# Mutating a minibinder against a cupin type-2 domain

The site on this cupin type-2 domain-containing protein poses a mixed chemical problem. Nonpolar side chains on its strands lie beside glycine-containing loops, exposed backbone and charges of both signs. A binder has to cover the greasy surface without stranding the polar groups around it.

Target sequence: MEPVAQEDAAGEAGLPACRLVRAGASFTGKQGLDYAVGISAESVGARGIHLQLVTIPPGARARAHLHAGHETAIYALSGTSGCWYGARLEHHATVRPGDFFYIPAGVPHLPYNPSPTEPCTAVIARTDPNEQESVVLRPDLDALRPAQGPGPALGPGPDGGPTAPAPGRRGC

Starting binder, 67 residues: NDKEILKALTQFVKYAIESQELKVKGKVYLKDGEFVVTFDKKSRKTDDIIEAVNTQVRMYKAEEAAQ

All structures and effects on binding described here are computed, not measured. The binder faces the site with two helices. Each step makes mutations in the parent sequence, meaning the best design so far, and is compared with it. Mutations are always in the binder, and target residues are labelled as such.

## Step 1

A52G+M59P: predicted binding deteriorates sharply versus the parent sequence. In helix 2, A52 only grazes target L66 and G106, while M59 rests on target G86, A87, V107 and P108. The variant has no reliable placement. Glycine loosens helices and proline interrupts their backbone hydrogen bonds, so either could be responsible.

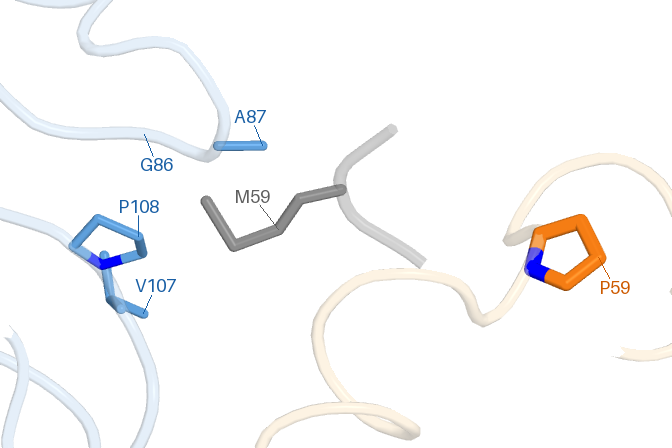
M59P overlaid on the parent's pose near target G86, A87, V107 and P108, with the old side chain gray, the new one orange and target residues blue. Each close-up shows one of several predicted models, with close polar atoms joined by dashes; a bond that most other predictions lack is treated as absent in the text.

## Step 2

From what the model says, A16F+S19A likely diminishes binding greatly. In helix 1, both original residues lie against target V136, and S19 also hydrogen-bonds to target K30 and the backbone of target L137. The variant's position is uncertain. Phenylalanine may crowd the valine, and alanine has no hydroxyl to offer the target backbone.

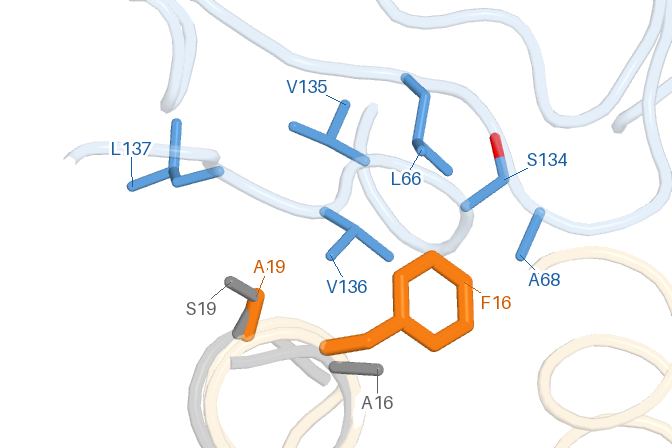
A16F+S19A overlaid on the parent's pose near target L66, A68 and S134 through L137.

## Step 3

Upon Y15R+M59W, the complex is predicted to form far less readily. Y15, in helix 1, normally covers target P139 and D140, and M59 sits by target V107 and P108. No trustworthy arrangement emerges. Arginine might seem a good partner for the aspartate, but it gives up a flat ring, and tryptophan may be too bulky at 59.

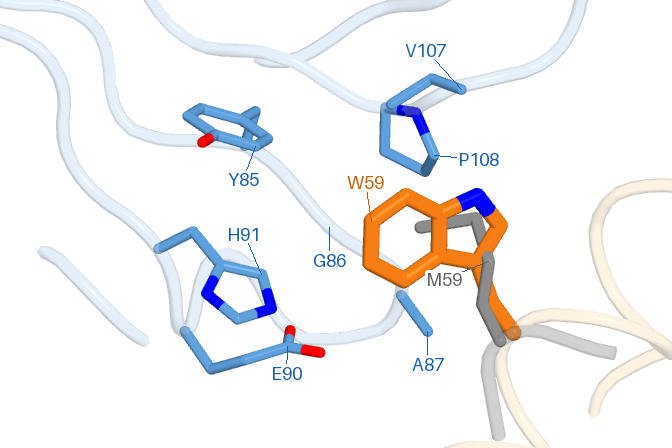
M59W with target Y85, G86, A87, E90, H91, V107 and P108.

## Step 4

The computed outcome of A16V+S19M for target engagement is a heavy loss. Both mutations add nonpolar bulk beside target V136, yet the binder finds no dependable fit. Branched valine is less comfortable in a helix than alanine, and methionine cannot replace the serine hydroxyl as a partner for the backbone of target L137.

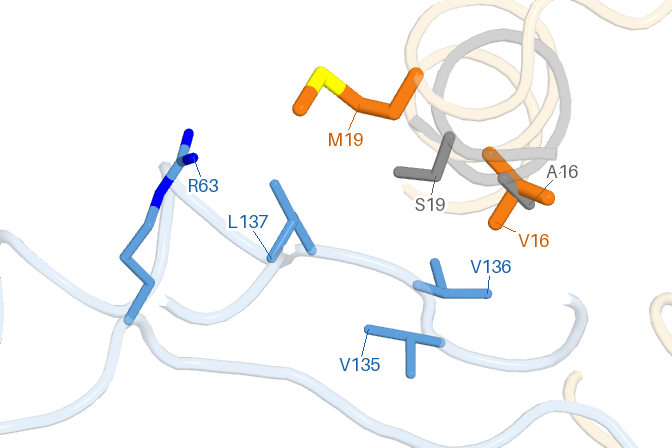
A16V+S19M with target R63, V135, V136 and L137.

## Step 5

S19M+D48I: modelled binding falls far below that of the parent sequence. D48, in helix 2, lies against the target loop at A68 and G69, and the new contacts cannot be assigned reliably. S19M recurs with a different partner, which casts suspicion on it, although isoleucine may also suit that loop poorly.

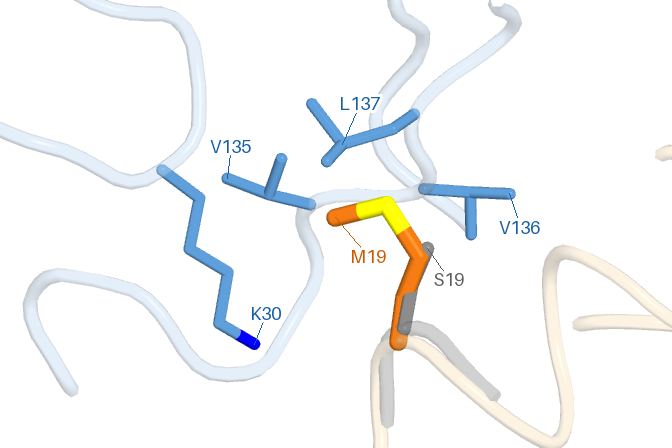
S19M overlaid on the parent's pose near target K30, V135, V136 and L137.

## Step 6

The model suggests that A16K+R44A likely weakens binding severely. R44, in helix 2, only brushes target H70, so its removal costs little visible contact. With no clear binding geometry, the cause is an inference: lysine puts a long, charged chain where a methyl group met target V136.

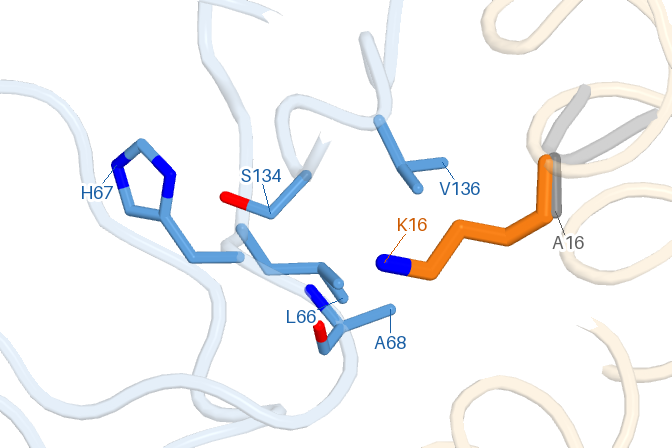
A16K overlaid on the parent's pose near target L66, H67, A68, S134 and V136.

## Step 7

With A16R+A52L, the complex is expected to form much less readily. Two alanines grow, one against target V136 and the other near target L66 and G106, and the docking becomes uncertain. The slight contact made by A52 need not mean there is room for leucine, and arginine again brings bulk and charge to 16.

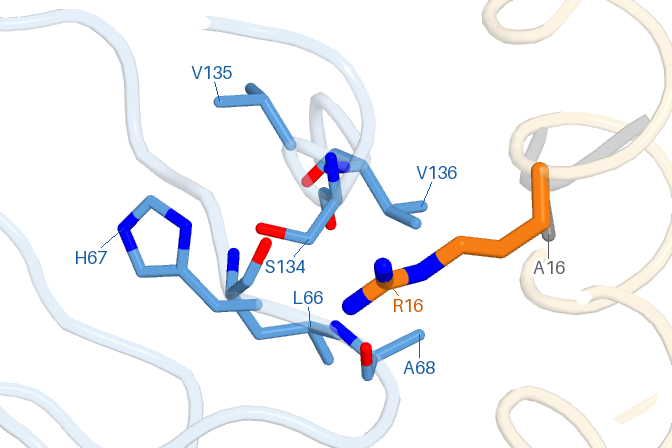
A16R overlaid on the parent's pose near target L66, H67, A68 and S134 through V136.

## Step 8

For target engagement, Y15M+A16M is a large predicted loss. Methionines replace the ring on target P139 and the methyl on target V136, leaving no convincing placement. Even a flexible, uncharged residue at 16 accompanies a loss, which points to limited space, though the change at 15 may contribute.

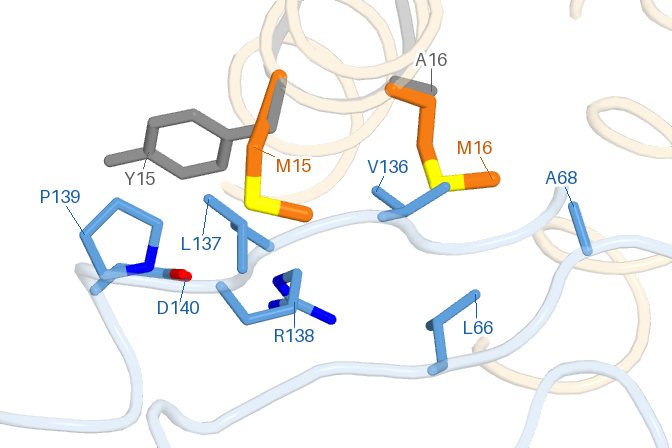
Y15M+A16M overlaid on the parent's pose near target L66, A68 and V136 through D140.

## Step 9

Y15V+I17L: predicted binding improves over the parent sequence. V15 leaves target P139 and D140 and only skims target V136 and L137. Position 17, also in helix 1, makes no lasting target contact before or after. Binder E63 gains contact with target E90, but S19 loses its packing on target V136 and its bond to target L137, and M59 leaves target A87.

These contacts do not explain the gain. Leucine may stabilize the helix better than isoleucine. Both mutations are carried forward.

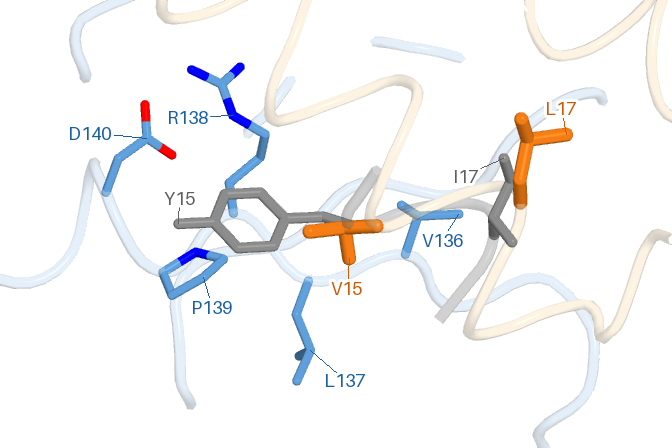
Y15V+I17L with target V136 through D140.

## Step 10

According to the model, A8D+Y60W likely reduces binding drastically. A8, in helix 1, lies at the fringe of target R138 and D140, while Y60, in helix 2, leans on target A87 and R88. The variant cannot be positioned with confidence. The new aspartate could be repelled by target D140, or the larger ring could fit badly.

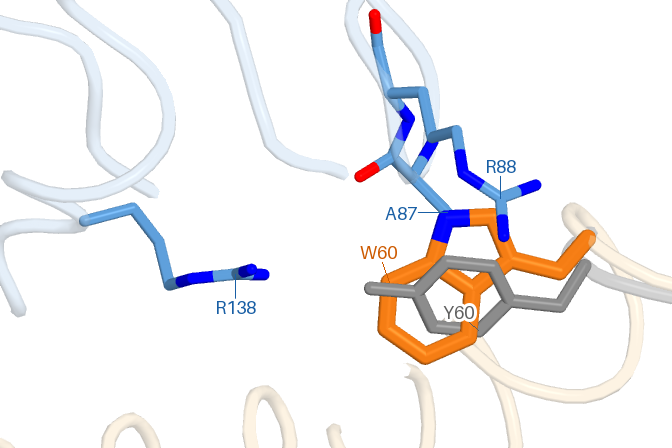
Y60W overlaid on the parent's pose near target A87, R88 and R138.

## Step 11

Upon V15Y+S19N, the modelled complex forms more readily. The restored tyrosine spreads over target R138, P139 and D140. Where serine now scarcely reaches target V135 and V136, asparagine packs against target V136 and recovers the hydrogen bond to the backbone of target L137. Its amide plausibly suits an exposed strand backbone, although the two contributions cannot be separated. Both mutations join I17L in the parent sequence.

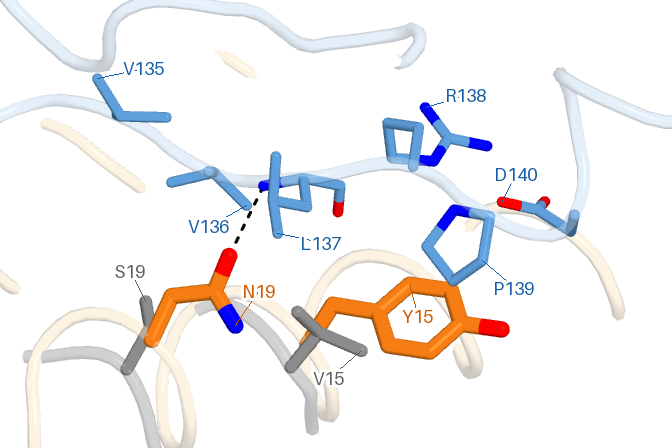
V15Y+S19N with target V135 through D140.

## Step 12

The predicted result of F12S+K45R for target engagement is a steep loss. F12, in helix 1, spans target L66, V136 and R138, whereas serine keeps only the arginine contact. In helix 2, R45 turns a marginal contact with target E133 into packing and a salt bridge. That ion pair apparently cannot make up for uncovering the nonpolar patch.

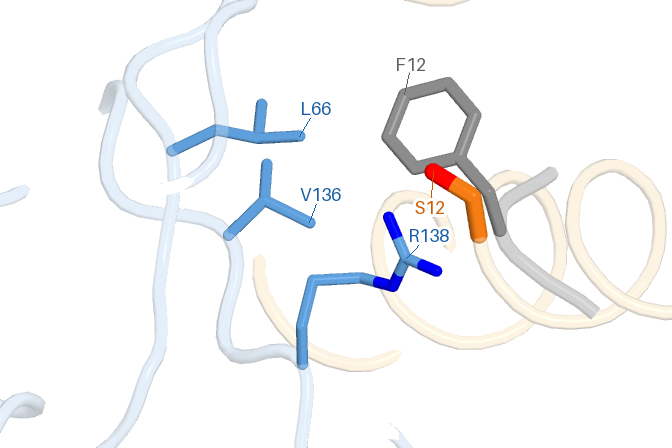
F12S with target L66, V136 and R138.

## Step 13

Y15R+A16V: computed binding deteriorates markedly versus the parent sequence. The parent's ring on target R138 through D140 and its methyl on target V136 are both replaced, and no credible pose remains. Arginine could be repelled by target R138, and valine could crowd target V136. Each mutation has appeared in an earlier loss, but never alone.

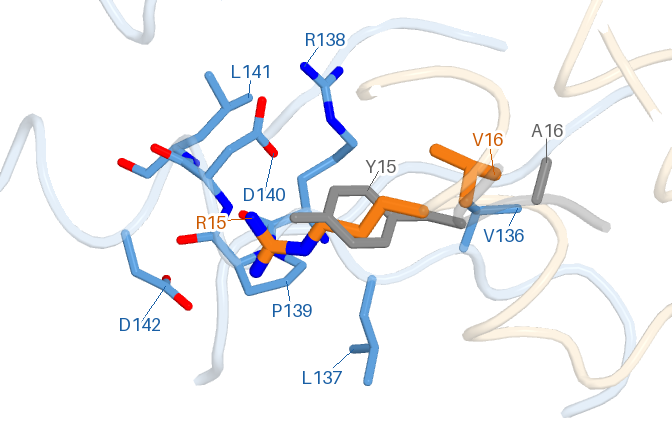
Y15R+A16V overlaid on the parent's pose near target V136 through D142.

## Step 14

From the model's prediction, F12W+N19T likely diminishes binding substantially. T19 keeps the bond to the backbone of target L137, packs along target V135 through L137, and bonds to target K30 through its own backbone. Binder Q20, A52 and M59 gain contacts with target E133, A68 and A87, respectively.

W12, however, holds target L66 and R138 but loses target V136, as serine did. That shared loss may matter more than the added contacts, though threonine is not cleared.

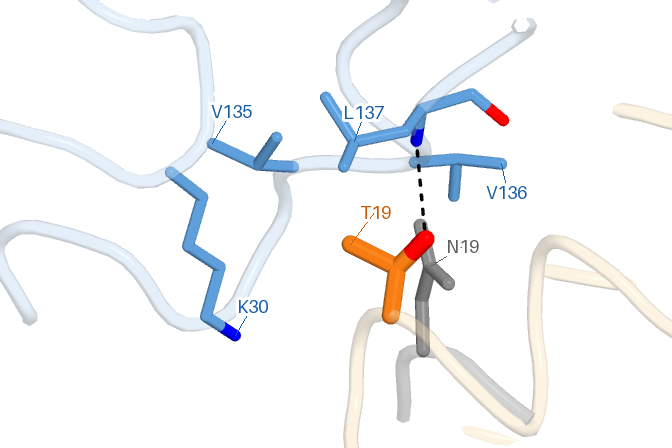
N19T with target K30, V135, V136 and L137.

## Step 15

With Q20L+M59F, the complex is predicted to form more readily. Q20, in helix 1, has only glancing contacts in this parent, whereas leucine settles against target S134 and V136. F59 keeps methionine's contacts with target G86 and V107 and adds target Y85, A87 and H91. Binder T55 also comes to rest on target G106.

Both mutations plausibly bury more nonpolar surface, with phenylalanine fitting a space that tryptophan may overfill. Neither is tested alone, and both are carried forward.

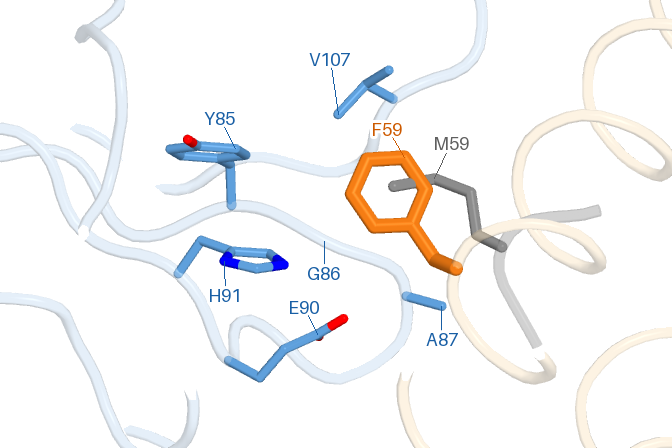
M59F with target Y85, G86, A87, E90, H91 and V107.

## Step 16

The expected outcome of N19M+T55L for target engagement is a major loss. Methionine removes the amide facing the backbone of target L137, while leucine enlarges a helix 2 residue already touching target G106. The binder's location becomes unclear. Every variant with methionine at 19 has fared poorly, though crowding at 55 is also possible.

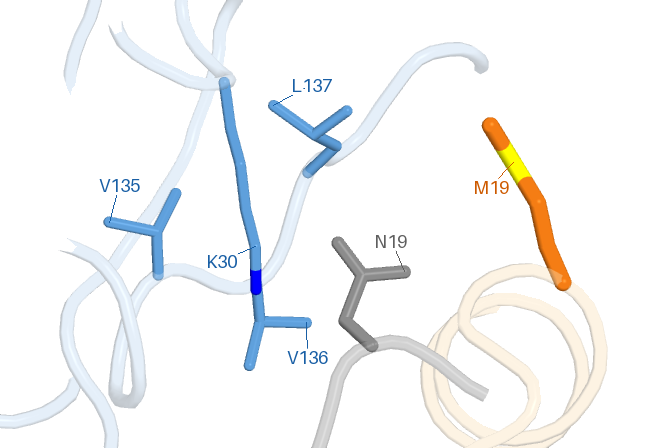
N19M overlaid on the parent's pose near target K30, V135, V136 and L137.

## Step 17

Y15F+E63Y: predicted binding holds about steady versus the parent sequence. F15 stays on target P139 and D140 but loses target R138. In helix 2, Y63 packs against target R88 and E90, giving up glutamate's salt bridge to the former and its like-charge proximity to the latter. Binder T55 leaves target G106. Gains and losses may cancel, and the parent sequence is retained.

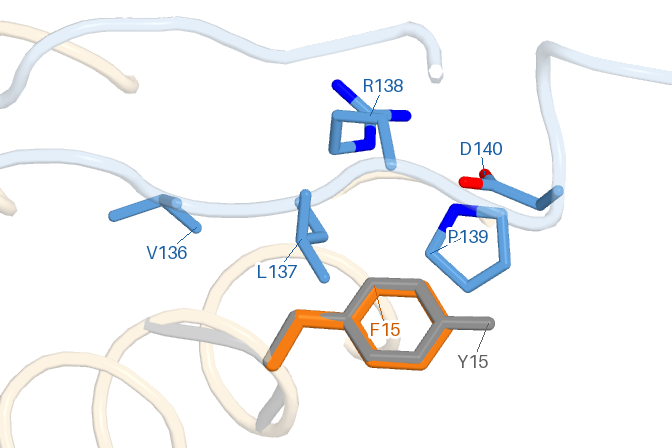
Y15F with target V136 through D140.

## The resulting design

The best design comes from step 15 and differs from the start by I17L+S19N+Q20L+M59F. Its predicted binding is far better than the starting binder's, and its interface is modelled with confidence.

Final sequence: NDKEILKALTQFVKYALENLELKVKGKVYLKDGEFVVTFDKKSRKTDDIIEAVNTQVRFYKAEEAAQ

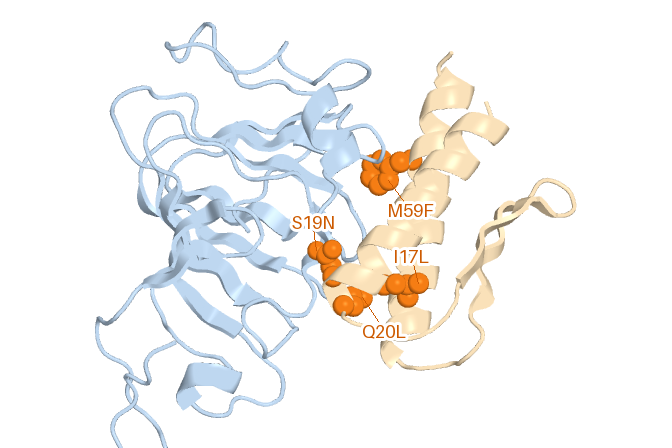
The whole final complex, with the target pale blue, the binder pale orange and side chains that differ from the start shown as orange spheres.

## What the target wants

Mutations were always paired, so preferences at single positions are inferences. The predictions favor a helix 1 that surrounds target V136 with phenylalanine at 12, a small alanine at 16 and leucine at 20. Position 19 is best served by asparagine, which can hydrogen-bond to the backbone of target L137. An aromatic ring at 15 covers target P139 and D140, although valine appears in one improvement.

On helix 2, the predictions favor phenylalanine at 59, against target Y85, H91 and V107. In support, binder Y60 lies on target A87 and R88, D48 and T55 meet target loops, K45 pairs with target E133, and Q56 hydrogen-bonds to target R138. Position 63 appears to accept glutamate or tyrosine.

The predictions argue against enlarging A16, replacing F12 with serine or tryptophan, and placing arginine at 15, methionine at 19, or proline or tryptophan at 59. Extra bulk or an added salt bridge is no guarantee of improvement, particularly when it comes with less coverage of target V136.